How can a small helical protein grip a surface that is both greasy and strongly acidic? Exposed aromatic rings are best shielded from water, while the carboxylates around them are costly to bury without a partner. That was the problem posed by this site on a DUF1033 domain-containing protein from Bacillales.

The target sequence: MYMYKIIYMKADYEPWWQFDGWEEYIVSTKQFDTEQQFQMALNHLLAQFRNKYEFEAHKNERFYAFWSEDECEFCEACDDDAQIYHGIIVLTPEAITR

The starting binder, a minibinder of 91 residues: NRELEILEKELYELYREFQKVKAAILKLIARGKNTKKARAQAKEAMKNIKKARELLNKGDPASIKEIENLAKAIAKALREARKLTKELAKQ

This is the structural model for those sequences.
Amino acid sequence: MYMYKIIYMKADYEPWWQFDGWEEYIVSTKQFDTEQQFQMALNHLLAQFRNKYEFEAHKNERFYAFWSEDECEFCEACDDDAQIYHGIIVLTPEAITR
Amino acid sequence: NRELEILEKELYELYREFQKVKAAILKLIARGKNTKKARAQAKEAMKNIKKARELLNKGDPASIKEIENLAKAIAKALREARKLTKELAKQ
Repeated sequence: MYMYKIIYMKADYEPWWQFDGWEEYIVSTKQFDTEQQFQMALNHLLAQFRNKYEFEAHKNERFYAFWSEDECEFCEACDDDAQIYHGIIVLTPEAITR
Repeated sequence: NRELEILEKELYELYREFQKVKAAILKLIARGKNTKKARAQAKEAMKNIKKARELLNKGDPASIKEIENLAKAIAKALREARKLTKELAKQ
């Protein structure tokens, strides 16, 4: 029994890096019982984010990053502003067989 | 392109090291240490990581030399930042 998940995270790096502790930046996780429910939810979320943010990048079928240049957060360790990324991570049963 | 894949793996390791340097600097700030020079090196590393990530995302082989130069600059800044944080930690 495999589930479909969409994870939304906010961090100062894109979701595909998955540095140690990345789970601390998860904002929400949604699960779906069927591929149809999952695909509808993903399409809606991507459309919403494409309307809201200036830039998008993705890596394979698992990771999306959205951002706007003016959305930054001060990095005290760097004494400068760091770019904030809205990350989407997709988990599907097929990702196991890849 | 194999060269870009190798550079992406190199950037991942440098970016991972950068996360550790940030954590070390934050601990030293909490201890009241003078981290100004370390933070300057972290700032330089962050700037160059951003440029390298952008070039890698475009995937243009013409950018390979520039990405190599950025990776060298990132490594240099991180080595200096790590040296500075180790010195401060002993105080």

The binder's first helix lay across the target's Tyr13, Trp17 and Phe19 and continued to Glu76, Ala77 and Cys78. Its second helix faced the target's acidic Asp79 and Asp80 and reached back to Glu14. Each trial mutated the best binder so far, called the parent sequence. All structures and binding effects here were computed, and experiments might tell a different story.

Trial 1 changed Leu11 to Phe, Tyr15 to Leu, Met46 to Leu and Thr85 to Leu, and computed binding held level. Phe11 still touched the target's Trp17, but Leu15 lost target Tyr13, and Leu46 kept only target Cys78, giving up Asp80 and Ala82. Binder position 85 lay away from the interface. A new hydrogen bond from the binder's Lys50 to the target's Asp81 backbone may have offset the losses.

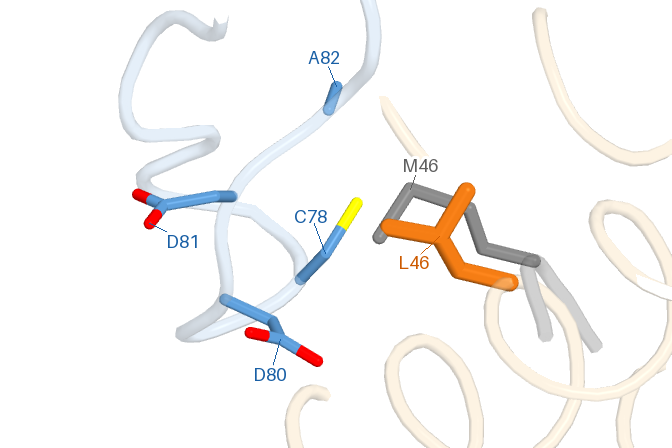
Met46 to Leu near target Cys78, Asp80, Asp81 and Ala82, with the old side chain gray, the new one orange and target residues blue. Only one of the repeated predictions is pictured each time, with dashes for its possible hydrogen bonds; the text counts only contacts that most of the models share.

In trial 2, Tyr15 to Leu and Arg39 to Leu sent computed binding sharply down. Leu39 lay against the target's Ala77, Cys78 and Asp79 but could not replace arginine's salt bridge to Asp79. Since Leu15 had been tolerated in trial 1, the likelier culprit was a hydrocarbon left beside that carboxylate.

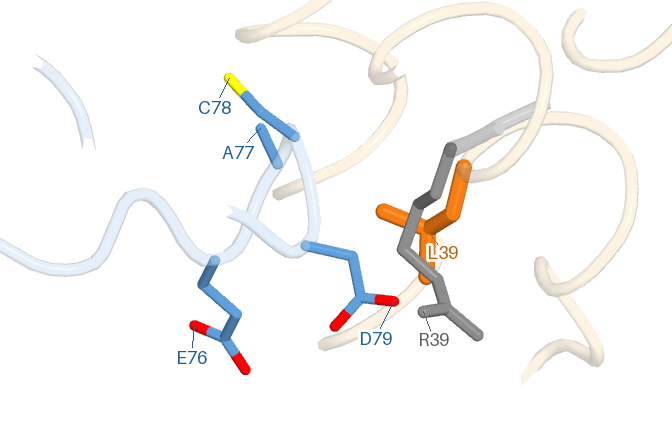
Arg39 to Leu near target Ala77, Cys78 and Asp79.

Trial 3 combined Leu11 to Phe, Gln19 to Met, Ala42 to Leu and Met46 to Phe, with no real change in predicted binding. Met19 gained the target's Tyr13 and Leu42 its Ala77, while Phe46 lost its Asp80. The binder's Arg39 lost its salt bridge too, though Lys43 picked up target Asp79, perhaps compensating.

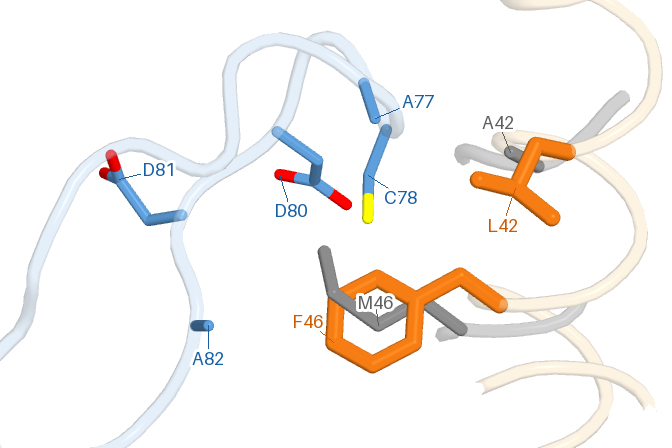
Met46 to Phe and Ala42 to Leu near target Ala77, Cys78, Asp80 and Ala82.

With Leu11 to Ile and Leu26 to Asn, trial 4 underperformed in silico. Ile11 only grazed the target's Trp17, and polar Asn26 hardly reached the Ala77 that leucine had covered. Hydrophobic packing thus loosened at both ends of the first helix.

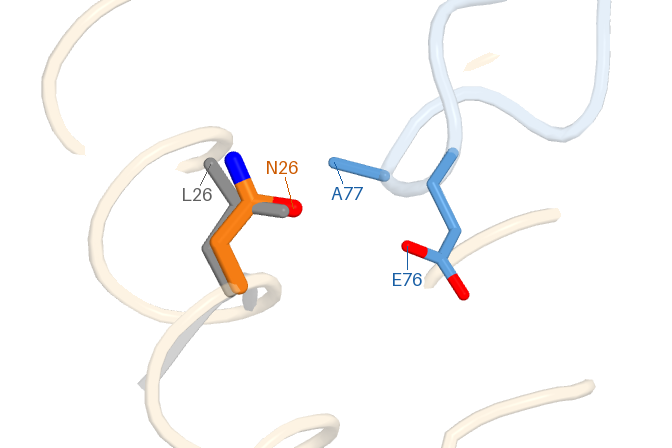
Leu26 to Asn near target Glu76 and Ala77.

Trial 5, Tyr15 to Glu with Leu26 to Tyr, was predicted to bind much more weakly. Tyr26 added contact with the target's Glu76, but Glu15 lost target Tyr13 and Trp17, retaining just Phe19. Trading a ring for a negative charge near the target's Asp12 plausibly hurt.

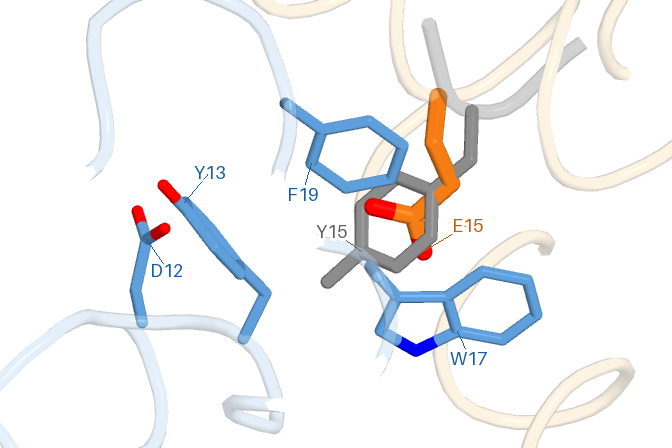
Tyr15 to Glu near target Asp12, Tyr13, Trp17 and Phe19.

Leu11 to Ile, Ile25 to Phe, Leu26 to Val and Lys43 to Leu made up trial 6, and computed binding fell steeply. The original residues had touched the target's Trp17, Ala77 and Asp80. The variant could not be placed reliably on the target, leaving no new contacts to interpret.

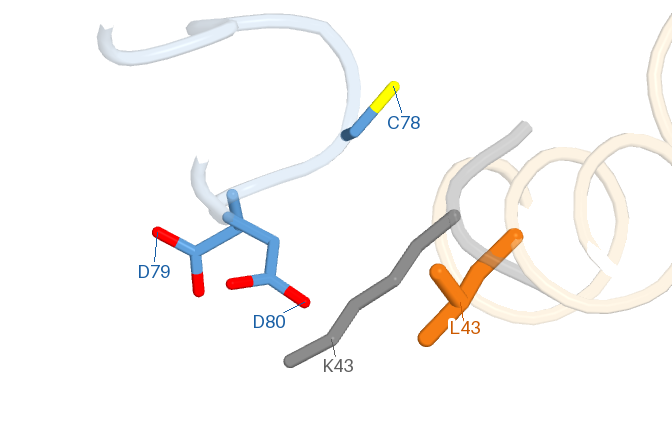
Lys43 to Leu near target Cys78, Asp79 and Asp80.

Trial 7 paired Tyr15 to Lys with Arg16 to Glu and outperformed the parent sequence in silico. Lys15 formed a salt bridge with the target's Asp12 while still lying against Tyr13 and Phe19. Lysine suits such a boundary, offering a hydrocarbon stem to the rings and a charged tip to the acid. Glu16 lost target Phe19 and sat near the like-charged Asp20, so Lys15 was the more plausible source of the gain. Both mutations passed into the parent sequence.

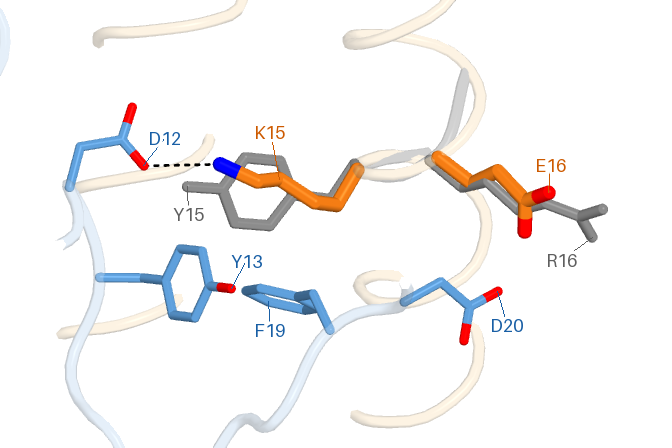
Tyr15 to Lys and Arg16 to Glu near target Asp12, Tyr13, Phe19 and Asp20, with the old binder laid onto the new pose.

Trial 8 brought Glu8 to Ile, Leu11 to Ile, Lys43 to Leu and Asn57 to Lys, and computed binding went far down. No dependable pose emerged. In the parent sequence, Glu8 and Leu11 had touched the target's Trp17, Lys43 had paired with its Asp80, and Asn57 had hydrogen-bonded to its Glu14, Trp16 and Trp17. Any of these could have been missed.

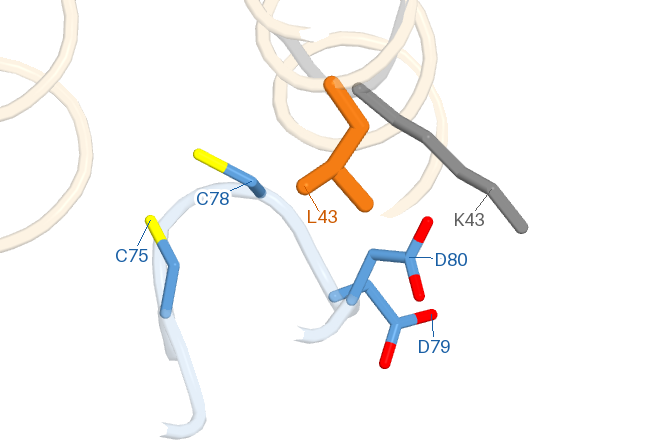
Lys43 to Leu near target Asp79 and Asp80, with the variant laid onto the earlier design's pose.

Ala42 to Val, Lys43 to Thr, Met46 to Tyr and Asn57 to Leu, in trial 9, underperformed badly in silico. The binding mode was again uncertain. Threonine could not make a salt bridge to the target's Asp80, nor leucine reproduce the side-chain hydrogen bonds of Asn57, and the residues facing target Cys78 grew bulkier.

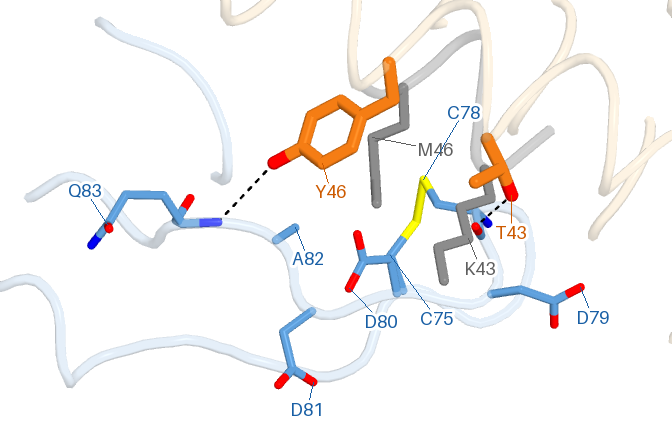
Met46 to Tyr and Lys43 to Thr near target Cys78, Asp80 and Ala82.

In trial 10, Glu16 to Arg, Lys22 to Val, Met46 to Arg and Lys58 to Ala raised computed binding. The restored Arg16 replaced repulsion with a salt bridge to the target's Asp20. Arg46 kept methionine's packing against target Cys78 and Ala82 while adding a salt bridge to Asp80 and a hydrogen bond to the Asp81 backbone. Val22 retained target Ala77 but not Cys78, and binder position 58 made no lasting contact. Better charge matching probably helped, though no mutation was tested alone. This variant became the parent sequence.

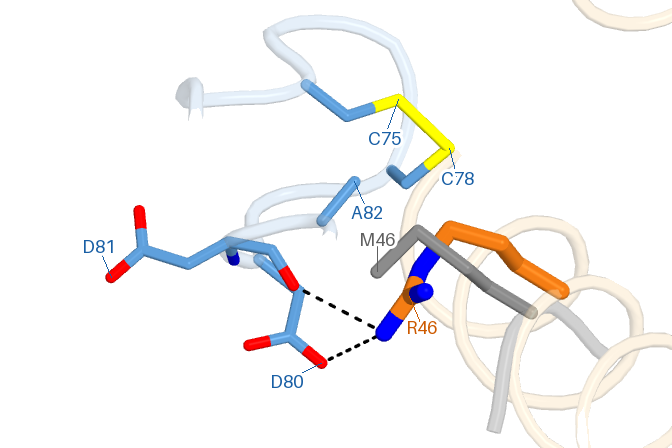
Met46 to Arg near target Cys78, Asp80, Asp81 and Ala82.

Trial 11 introduced Leu11 to Phe, Lys15 to Leu, Lys33 to Ile in a loop away from the target, and Arg46 to Leu. It was predicted to bind far more weakly. The leucines still packed against the target, but the bonds from these positions to its Asp12, Asp80 and Asp81 vanished, even as the binder's Lys50 took over the latter two. These leucines had been tolerated in trial 1, but here they displaced charged residues that apparently offered more.

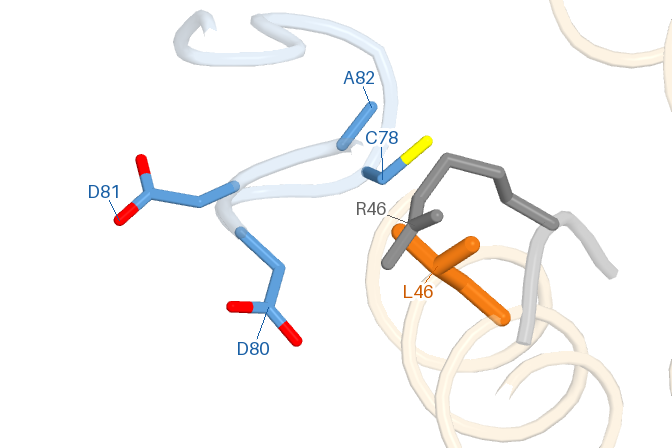
Arg46 to Leu near target Cys78, Asp80, Asp81 and Ala82.

For trial 12, with Leu26 to Phe, Arg39 to Val, Arg46 to Ile and Arg53 to Leu, computed binding dropped heavily. The complex was too uncertain to inspect. The arginines had paired with the target's Asp79, Asp80 and Glu14, so removing them together probably stripped away much of the electrostatic attraction.

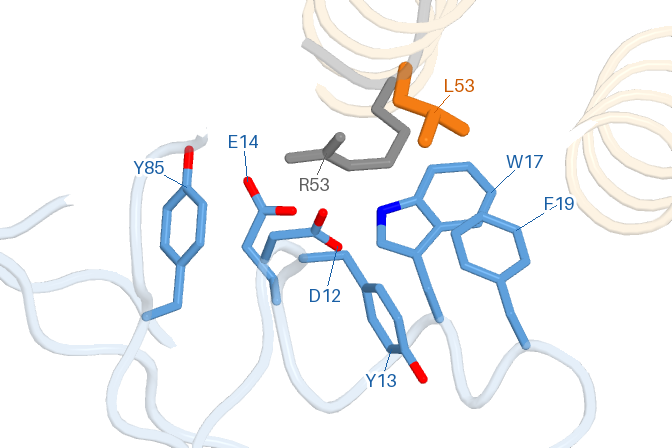
Arg53 to Leu near target Tyr13, Glu14, Trp17 and Phe19, with the variant laid onto the earlier design's pose.

Trial 13, Ile29 to Arg and Lys43 to Tyr, was predicted to bind more weakly. Arg29 scarcely reached the target's Glu76, where isoleucine had packed, and made no salt bridge. Tyr43 still touched target Asp80 but carried no charge. Simply placing a cation near an acid was apparently not enough.

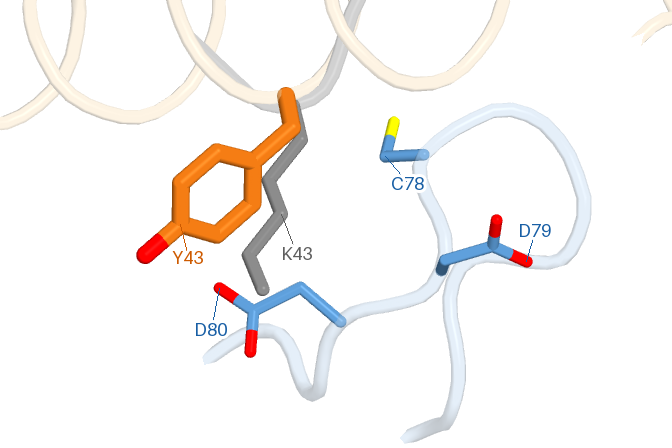
Lys43 to Tyr near target Cys78, Asp79 and Asp80.

Glu8 to Arg, Leu11 to Phe, Ile29 to Val and Arg39 to Gln left trial 14 far behind in silico. It gave no trustworthy pose. The old residues had contacted the target's Trp17, Glu76, Ala77 and Asp79, and losing the charge that paired with Asp79 was one possible cause, echoing trial 2.

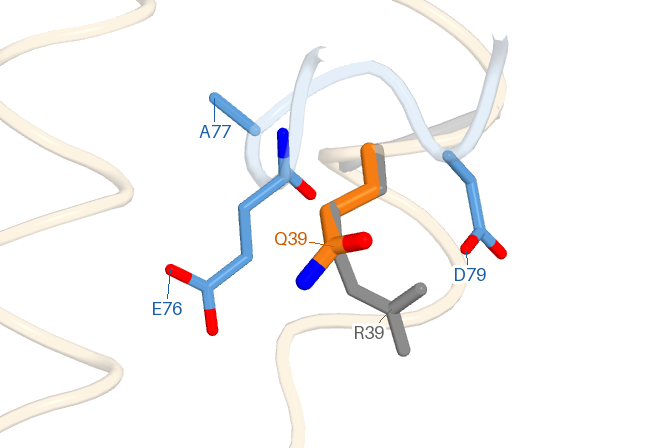
Arg39 to Gln near target Glu76, Ala77 and Asp79, with the variant laid onto the earlier design's pose.

In trial 15, Glu8 to Ile and Arg46 to Gln left computed binding about where it was. Ile8 only brushed the target's Trp17. Gln46 gave up target Ala82 and the Asp80 salt bridge but preserved the Cys78 packing and the hydrogen bond to the Asp81 backbone. A long polar side chain therefore seemed sufficient here, even without a charge.

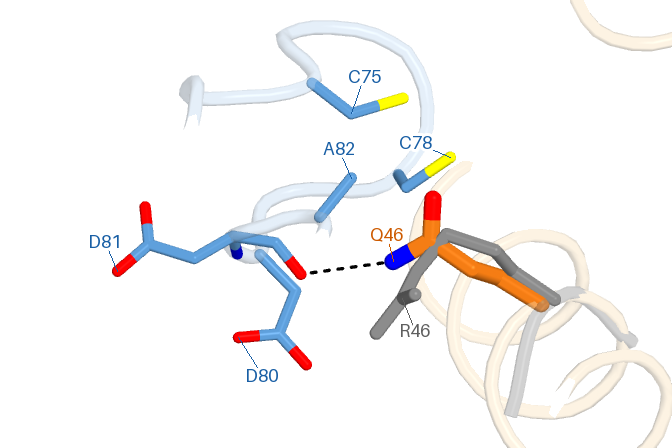
Arg46 to Gln near target Cys78, Asp80, Asp81 and Ala82.

Computed binding went down in trial 16, which made Tyr12 to Lys, Arg16 to Tyr, Lys47 to Asp and Leu56 to Val. Lys12 and Val56 still touched the target's Trp17, but the hydrogen bond from Tyr12 to that residue's backbone disappeared. Tyr16 merely rested against target Asp20, and Asp47 put a negative charge near target Asp80. Poorer polar matching likely explained the decline.

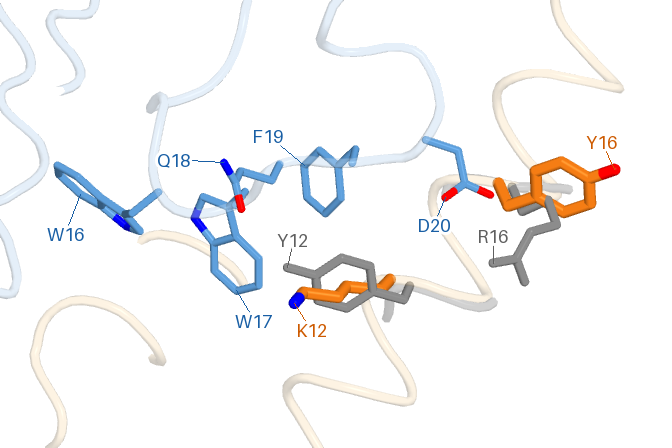
Tyr12 to Lys and Arg16 to Tyr near target Trp17, Phe19 and Asp20.

Trial 17 tested Lys15 to Val, Val22 to Arg, Lys47 to Met and Arg53 to Tyr, and greatly underperformed in silico. Arg22 took over the salt bridge to the target's Asp12 from position 15, and Met47 made no lasting contact. Tyr53 kept only target Trp17, losing Tyr13, Phe19 and the Glu14 salt bridge. The binder's Glu8 and Leu11 also slipped off Trp17, suggesting a wider disturbance of the aromatic patch.

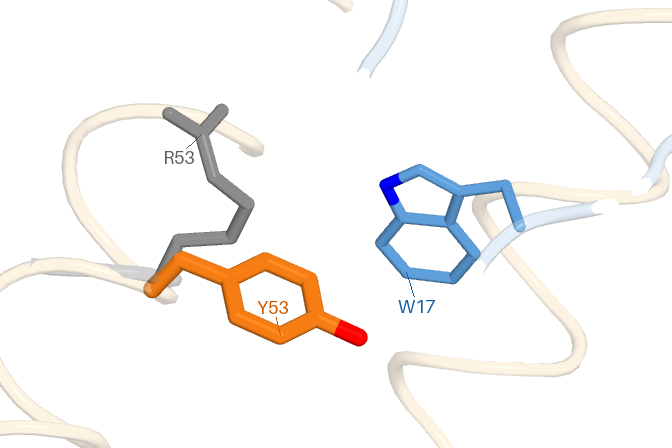
Arg53 to Tyr near target Trp17, with the old binder laid onto the new pose.

With Glu8 to Arg, Ile29 to Leu, Lys43 to Arg and Asn57 to Pro, trial 18 was predicted to bind much more weakly. No credible pose was available to explain why. Proline was a natural suspect, since it could disrupt the second helix as well as remove hydrogen bonds to the target's Glu14, Trp16 and Trp17.

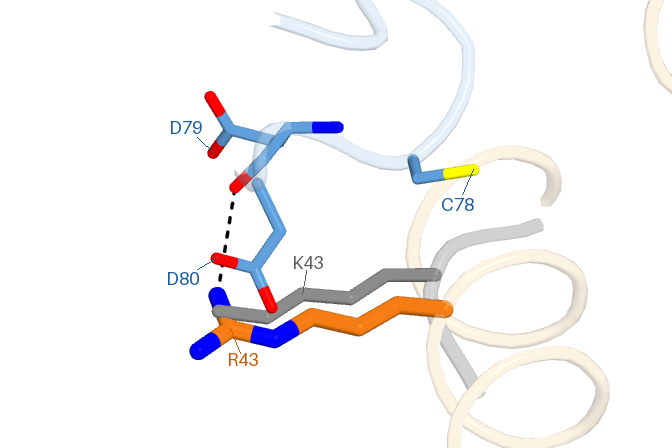
Lys43 to Arg near target Cys78, Asp79 and Asp80.

Trial 19 changed Ala42 to Lys and Arg46 to Lys, and computed binding plunged. Lys42 hydrogen-bonded to the target's Cys78 backbone, but Lys46 abandoned Cys78 and Asp80 through Ala82 for a salt bridge with target Asp12. The binder's Lys15, Phe18 and Val22 also lost packing. The extra positive charge seemed to come at the expense of fit.

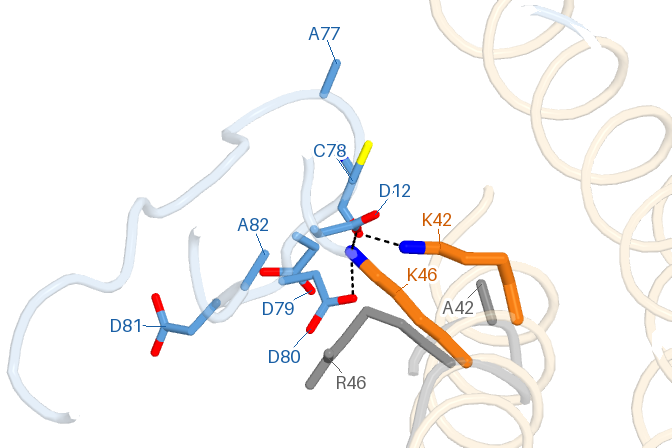
Arg46 to Lys and Ala42 to Lys near target Asp12, Cys78, Asp80 and Ala82.

The best design overall came from trial 10. It differed from the start by Tyr15 to Lys, Lys22 to Val, Met46 to Arg and Lys58 to Ala, and was predicted to bind far more tightly, with a confidently modelled interface.

Its sequence: NRELEILEKELYELKREFQKVVAAILKLIARGKNTKKARAQAKEARKNIKKARELLNAGDPASIKEIENLAKAIAKALREARKLTKELAKQ

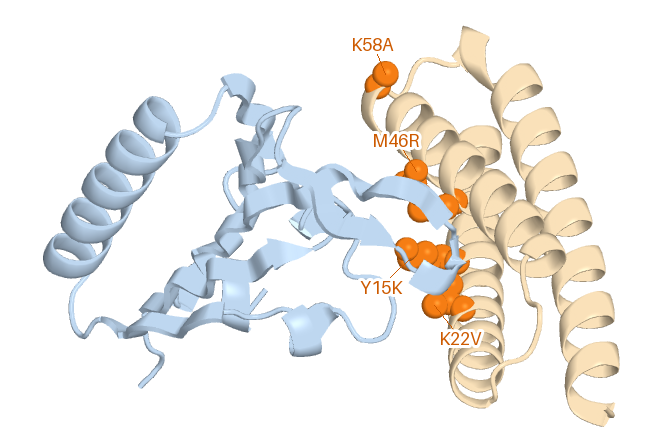
The final complex, with the target pale blue, the binder pale orange and side chains that differ from the start as orange spheres.

For this target, the predictions favored hydrophobic packing bordered by well-placed positive charges, although the grouped mutations left individual contributions uncertain. The target's aromatic patch was best covered by the binder's Leu11, Tyr12 and Leu56, with Asn57 supplying hydrogen bonds. Around target Glu76 to Cys78, the favored binder residues were nonpolar: Phe18, Val22, Ile25, Leu26, Ile29 and Ala42.

Facing the target's acids, the predictions preferred long basic side chains: Lys15 for Asp12, Arg16 for Asp20, Arg39 for Asp79, Lys43 near Asp80 and Arg53 for Glu14. Binder position 46 suited arginine or glutamine, both able to pack against target Cys78 and reach the Asp81 backbone. The predictions argued against swapping these residues for hydrophobic ones, adding acids at binder positions 15 or 47, replacing Asn57, or putting charges where Ile29 and Ala42 already fitted.